# Side-chain swaps in a nanobody against a DUF4377 protein

The target was a DUF4377 domain-containing protein from *Bizionia*, possibly a single domain of it: MKLENILFGLIVLITFSCSHTDATIMYIANEQVDCVGVSPQKCMQIKFNSQDDWTFYYGQIEGFTFETGYYYKLSVSKETMANPPADASSIKYTLVEILEKSTTAID

The starting binder was a 124-residue nanobody: DVQLVESGGGLVHPGGSLRLSCAASGRTSSINSMGWFRQAPGKDREFVAAIDLYTEQTYYADSVQGRFTISRDNDKNSVYLQMNSLKPEDTAVYYCAAIRGPYNSVYESKYDYWGRGTQVTVSS

Co-folded model of the target and the binder:
Amino acid sequence: MKLENILFGLIVLITFSCSHTDATIMYIANEQVDCVGVSPQKCMQIKFNSQDDWTFYYGQIEGFTFETGYYYKLSVSKETMANPPADASSIKYTLVEILEKSTTAID
Amino acid sequence: DVQLVESGGGLVHPGGSLRLSCAASGRTSSINSMGWFRQAPGKDREFVAAIDLYTEQTYYADSVQGRFTISRDNDKNSVYLQMNSLKPEDTAVYYCAAIRGPYNSVYESKYDYWGRGTQVTVSS
């Protein structure tokens, strides 16, 4: 039997602490708003819990194209970027699935 | 109203590290973003880093990217600035600042609340 547990265990611990991708629910409001992050732009309005207030989201959700007039409930994955551009977020969200798309608010 | 108190400044040799803290108190429920600015002697105050307290998106000035890390404490109204690989050019008074409302910014004029600052000196 090979006893590689020590080396493998050390590698696993290092990789476990680097990045973790997990799916989460994101709600998106039916309109973007004017906002100023690094520069004047349009922001989606998002929240992670249906009870929360809307907040501005700066940037894109990879794989998702926002359409004005629709509320969305998305499943998204979260990734922490190692070397983001200086004026960009360290966090990237990617669309996993559109769970709901409606012209009326989603609870 | 909101009060911001910085701590953790000091004197350090080049290549060293410091961790700044900013504690927010008062009516903090309306605070969506917090950030750090700095002012070196004879220079304008400049943006360093910011974090959106809801989405946890972070932003950094080019001059500190990869050396500084902004973070927050889930159990407290506090943000931190971990400063690694410090250079003499990082010598400044560091200010904590906060934005009321549902947005963030790298522009100083968008910040509603300011701390008094903490001195960071990087010298041999």

The site examined comprised target strand residues Val36, Ile46, Thr55 to Tyr57, Lys78, Ile91 and Tyr93, and loop residues Gly37, Val38, Phe48, Asp53, Trp54, Tyr58, Pro84, Ser89 and Ser90. Numbering runs sequentially along each chain, without an antibody scheme.

All structures and binding effects were computed, and experiments might disagree with them. Each design was built on and compared with the incumbent, the best design so far. The starting nanobody had no reliable binding pose.

## p.Asn104Val and p.Ser105Gln

These swaps in the binder's CDR3 were predicted to be tolerated, with no appreciable change. Neither version settled into a credible pose, and the starting design remained the incumbent.

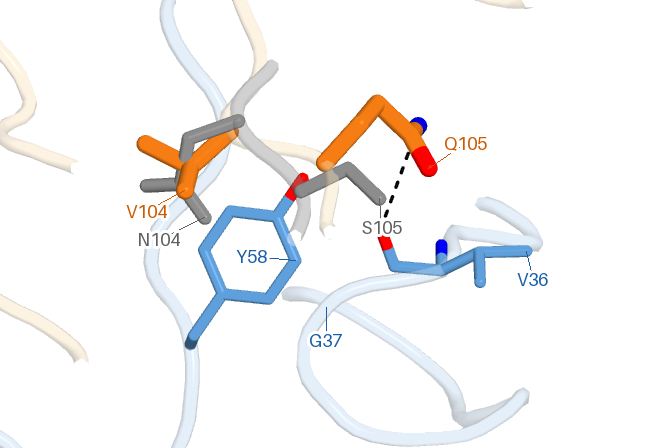
The p.Asn104Val and p.Ser105Gln swaps with target Val36, Gly37 and Tyr58, showing old side chains in gray, new ones in orange and target residues in blue. In every panel, a dashed line is a polar contact in that particular model; only those that persist from model to model count as bonds in the text.

## p.Tyr54Thr and p.Pro102Ser

Placing small hydroxyl side chains in CDR2 and CDR3 was expected to reduce affinity. The pose stayed uncertain, so contacts could not explain the decline.

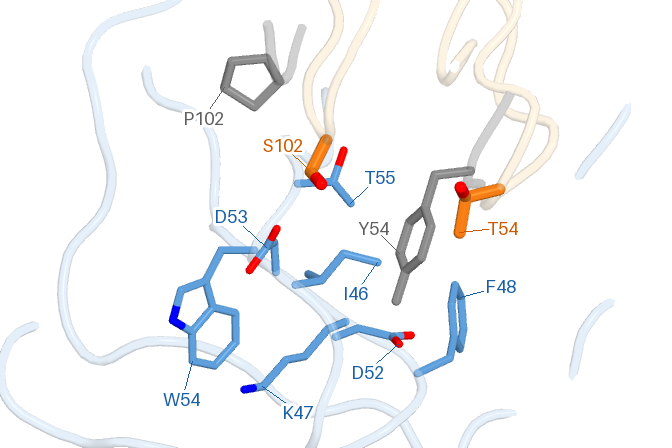
The p.Tyr54Thr and p.Pro102Ser swaps with target residues including Asp53, Trp54 and Thr55.

## p.Pro102Leu and p.Tyr103Ser

This CDR3 pair was predicted to be damaging. It removed a rigid proline and an aromatic ring, but without a dependable pose neither loss could be blamed.

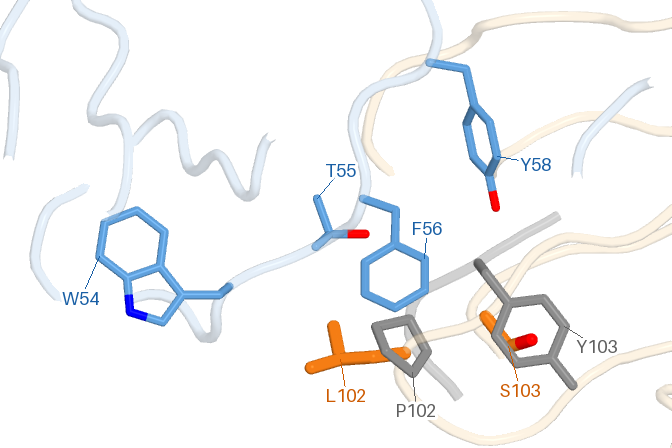
The p.Pro102Leu and p.Tyr103Ser swaps with target Trp54, Thr55, Phe56 and Tyr58.

## p.Gln57Tyr and p.Tyr107Thr

Adding a tyrosine to CDR2 while removing one from CDR3 was predicted to destabilize the complex. Again, no trustworthy interface emerged to show why.

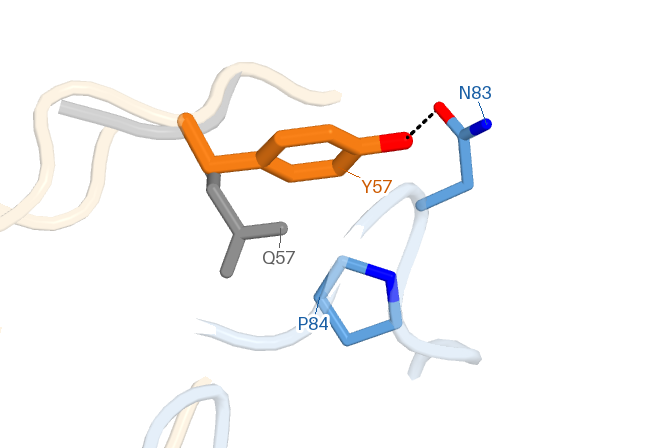
The p.Gln57Tyr swap with target Asn83 and Pro84, the old binder laid onto the new pose.

## p.Tyr54Arg and p.Tyr59Ile

Replacing these CDR2 tyrosines was expected to enhance affinity greatly, and the design became the incumbent. A defined pose now appeared. Binder Arg54 hydrogen-bonded to the backbone of target Asp53 and Trp54 and lay against target Thr55, while binder Ile59 rested on target Gly37 and Val38. Arginine offers long-reaching donors to backbone carbonyls, and isoleucine suits a small nonpolar patch. Either swap, or both, could have supplied the gain.

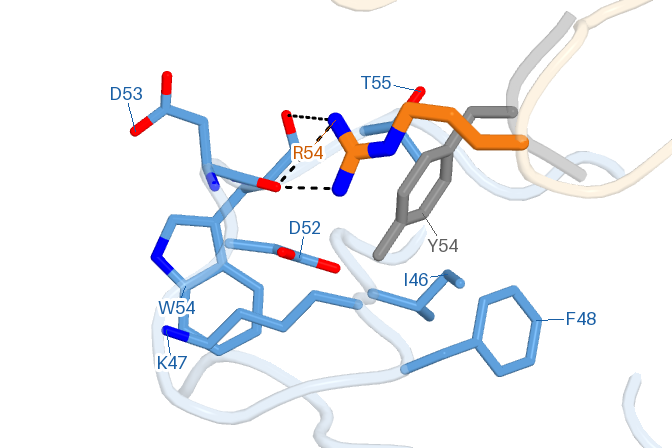
The p.Tyr54Arg swap with target residues including Asp53, Trp54 and Thr55.

## p.Asn104Leu and p.Lys110Tyr

These CDR3 swaps were predicted to stabilize the complex and were carried forward. Like the asparagine before it, binder Leu104 leaned on target Tyr58 and bonded to it through its backbone, but it added a main-chain hydrogen bond with target Gly37. Binder Tyr110 covered target Val36, whereas the lysine had made no lasting contact. Binder Pro102 traded a backbone bond to target Thr55 for packing. Better nonpolar coverage plausibly helped, although the swaps were not tested separately.

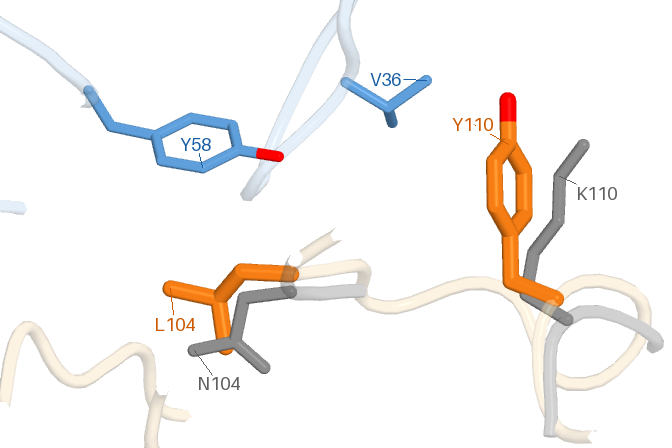
The p.Asn104Leu and p.Lys110Tyr swaps with target Val36 and Tyr58.

## p.Arg54Leu and p.Pro102Val

For this pair, the prediction was reduced affinity. Binder Leu54 touched target Phe48 and Thr55 but could not reproduce arginine's bond to the target Asp53 backbone. Binder Val102 kept proline's packing on target Thr55 and Phe56, without the main-chain bond to Phe56. Binder Asp52 also lost its bond to target Thr55. Nonpolar contact apparently did not compensate for the missing hydrogen bonds.

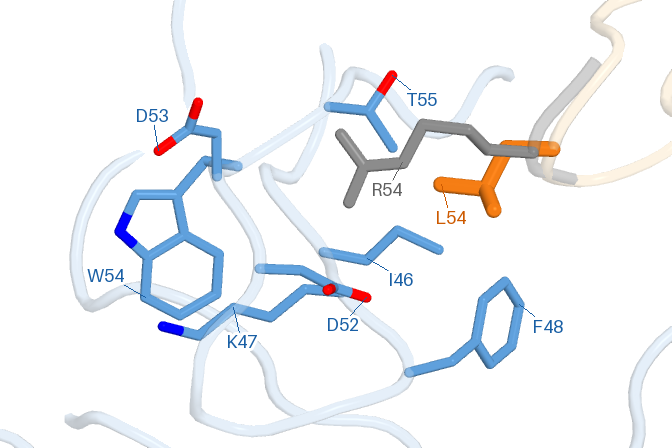
The p.Arg54Leu swap with target residues including Phe48, Asp53 and Thr55.

## p.Pro102Trp

Tryptophan at this CDR3 position was predicted to be severely damaging. It lay against target Trp54, abandoning proline's packing on target Thr55 and Phe56 and the backbone pairing with Phe56. Binder Asn32 lost its bond to target Thr55, although binder Gln57 gained one to the target Phe56 backbone. The indole was probably too bulky for the place proline had occupied.

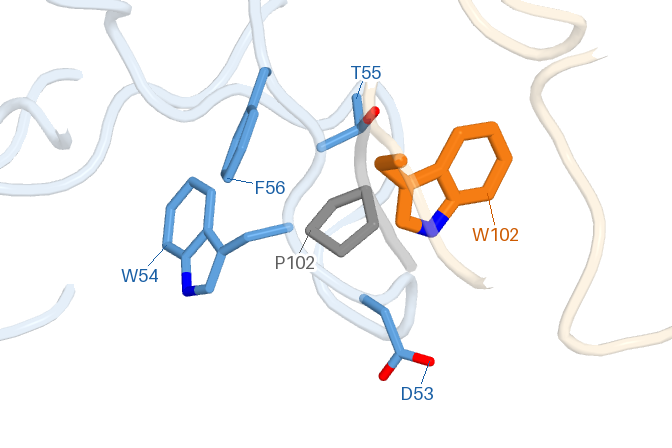
The p.Pro102Trp swap with target Asp53, Trp54, Thr55 and Phe56.

## p.Asn32Leu

This CDR1 swap was expected to reduce affinity. Binder Asn32 had hydrogen-bonded to target Thr55, whereas leucine, similar in size but nonpolar, found no steady partner. The main-chain bond from binder Pro102 to target Phe56 also vanished, while binder Gln57 gained a bond to that residue's backbone. The amide seemed to help seat the neighboring loop.

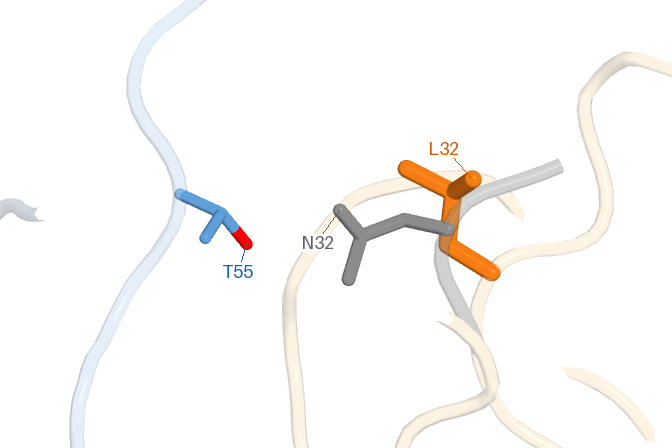
The p.Asn32Leu swap with target Thr55.

## p.Thr55Met

Methionine at this CDR2 position was predicted to destabilize the complex. The binder's threonine had contacted target Ile46, and methionine additionally reached target Phe48, Tyr57 and Tyr93. Smaller gains appeared at binder Gln57 and Ser105. However, binder Asn32 and Asp52 lost their bonds to target Thr55, and binder Glu56 lost its salt bridge with target Lys78. The longer side chain may have displaced these polar anchors.

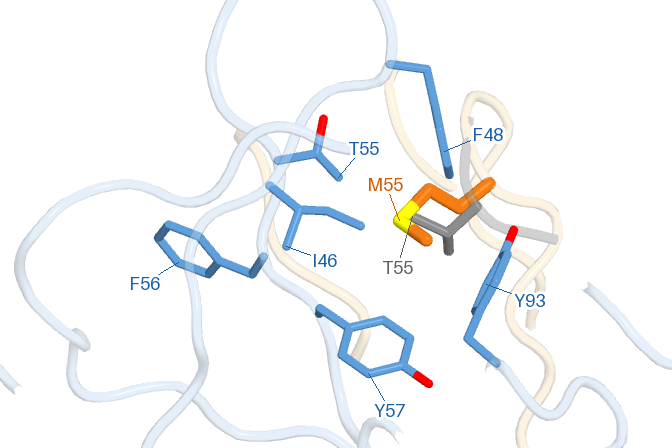
The p.Thr55Met swap with target residues including Ile46, Phe48, Tyr57 and Tyr93.

## p.Glu56Asn

This shorter, neutral CDR2 residue was predicted to be damaging. Binder Glu56 had paired with target Lys78 and rested on target Ile91, but asparagine only grazed target Ser90 and Ile91. Binder Asp52, Arg54 and Thr55 also lost contacts, although binder Ser105 reached target Val36. Glutamate's charge and reach probably both steadied the loop.

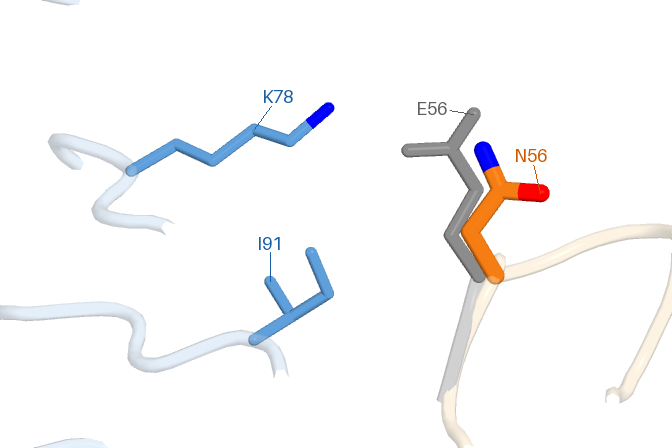
The p.Glu56Asn swap with target Lys78 and Ile91.

## p.Glu56Gln and p.Tyr110Ser

Together, these swaps were expected to reduce affinity sharply. Binder Gln56 retained contact with target Ile91 but could not form the salt bridge, and binder Ser110 left target Val36 uncovered. Hydrogen bonds from binder Asp52 and Pro102 disappeared too. The result again suggested a role for negative charge at binder position 56, though the lost tyrosine may have contributed.

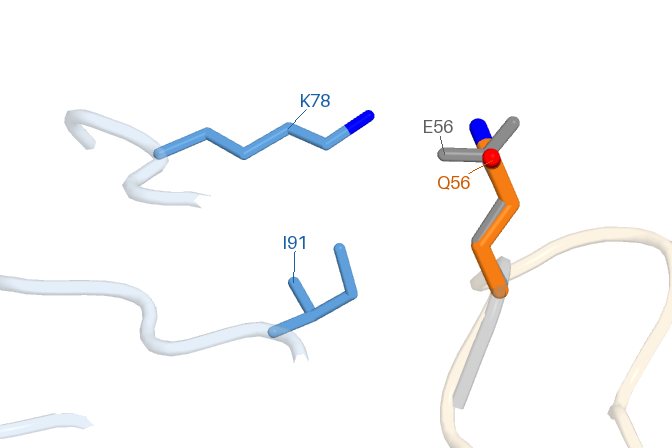
The p.Glu56Gln swap with target Lys78 and Ile91.

## p.Thr55Ala and p.Leu104Val

Shrinking these side chains was predicted to destabilize the complex markedly. Binder Ala55 left target Ile46 for Phe48 and Tyr57, with a backbone bond to target Tyr93. Binder Val104 held target Tyr58 but lost the bond with target Gly37. Target Thr55 gained a backbone bond from binder Pro102 and lost its bond from binder Asp52. Both loops seemingly shifted, and the cost could not be divided between the swaps.

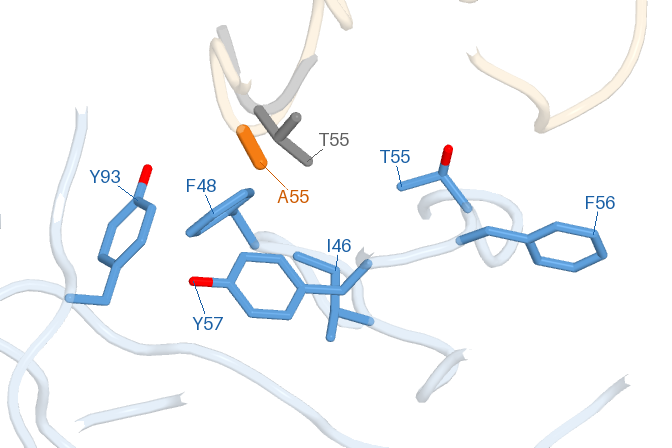
The p.Thr55Ala swap with target residues including Ile46, Phe48, Tyr57 and Tyr93.

## p.Tyr103Gly and p.Val106Pro

Severe damage was predicted for this CDR3 pair, and the pose became unreliable. Binder Tyr103 had lain against target Phe56, while binder Val106 had contacted target Val38 and paired its backbone with target Gly37. Glycine removes the ring and loosens the chain, and proline lacks a backbone NH to donate. Either could have undone the loop's fit.

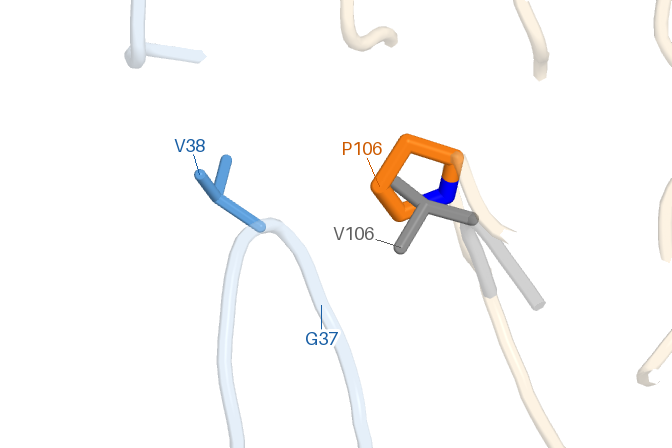
The p.Val106Pro swap with target Gly37 and Val38.

## p.Asp52Asn

This single CDR2 swap was predicted to be strongly advantageous, yielding a new incumbent. Binder Asn52 hydrogen-bonded to target Thr55, as aspartate had. In CDR3, binder Ser105 gained bonds to the backbone of target Val36 and Gly37, and binder Val106 settled onto Gly37. Binder Leu104 lost its Gly37 bond, and binder Tyr110 left Val36. A neutral amide may be cheaper to bury than a carboxylate, but the local contacts did not explain so large a gain.

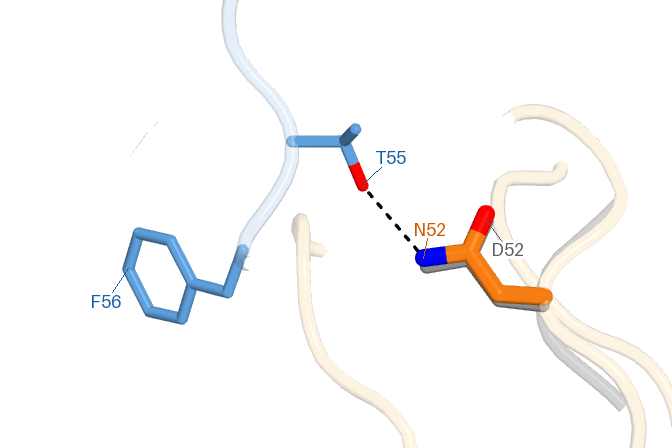
The p.Asp52Asn swap with target Thr55 and Phe56.

## p.Pro102Ser and p.Leu104Asn

These polar CDR3 replacements were expected to reduce affinity substantially. Binder Ser102 still touched target Phe56 and bonded to its backbone, but lost the main-chain pairing and the contact with target Thr55. Binder Asn104 left target Tyr58 for Cys35 and the Val36 backbone. Binder Ile59 lost target Val38, and binder Ser105 lost its bond to target Gly37. Because asparagine had contacted Tyr58 in an earlier design, the shift may have depended on losing proline's rigidity.

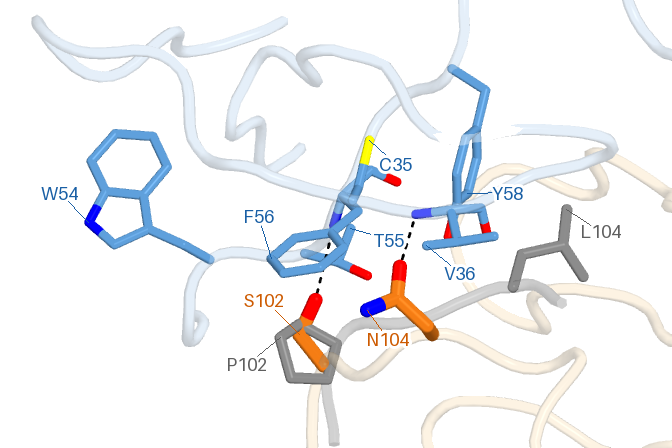
The p.Pro102Ser and p.Leu104Asn swaps with target residues including Cys35, Val36, Phe56 and Tyr58.

## The resulting nanobody

The best design combined p.Asp52Asn, p.Tyr54Arg, p.Tyr59Ile, p.Asn104Leu and p.Lys110Tyr. It had a confidently modelled interface and was predicted to bind far better than the start.

Its sequence was: DVQLVESGGGLVHPGGSLRLSCAASGRTSSINSMGWFRQAPGKDREFVAAINLRTEQTIYADSVQGRFTISRDNDKNSVYLQMNSLKPEDTAVYYCAAIRGPYLSVYESYYDYWGRGTQVTVSS

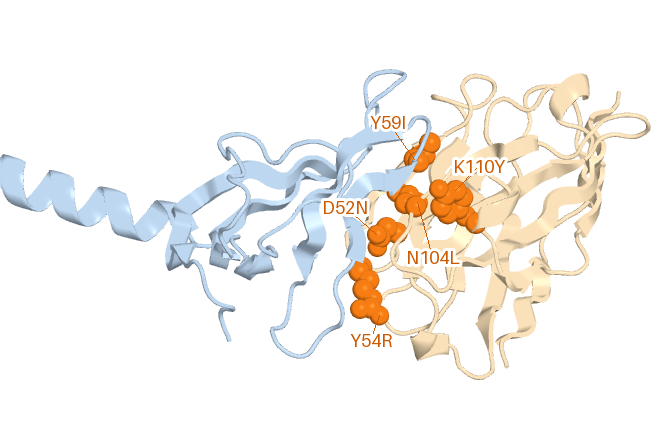
The whole final complex, with the target pale blue, the binder pale orange and side chains differing from the start as orange spheres.

## What the predictions favored

The predictions favored a polar network around target Thr55, with neutral amides at binder positions 32 and 52 and arginine at 54 reaching the target Asp53 backbone. They preferred a compact binder Thr55 against target Ile46 and a negatively charged binder Glu56 opposite target Lys78. Binder Gln57 and Thr58 extended the interface to target Tyr57, Tyr58, Ser89 and Ser90.

In CDR3, the favored arrangement placed binder Pro102 and Tyr103 on target Phe56, and binder Leu104 on target Tyr58. Binder Ser105, Val106 and Tyr107 held the target's Val36 to Val38 stretch through hydrogen bonds to its backbone and nonpolar packing, joined by binder Ile59. Several of these preferences rested on paired swaps, and binder Tyr110 made no steady contact in the final model.

The predictions argued against replacing binder Pro102, especially with a bulky ring, neutralizing binder Glu56, or disrupting the backbone pairing of binder Val106. They also disfavored nonpolar swaps that gained packing at the expense of hydrogen bonds or the salt bridge.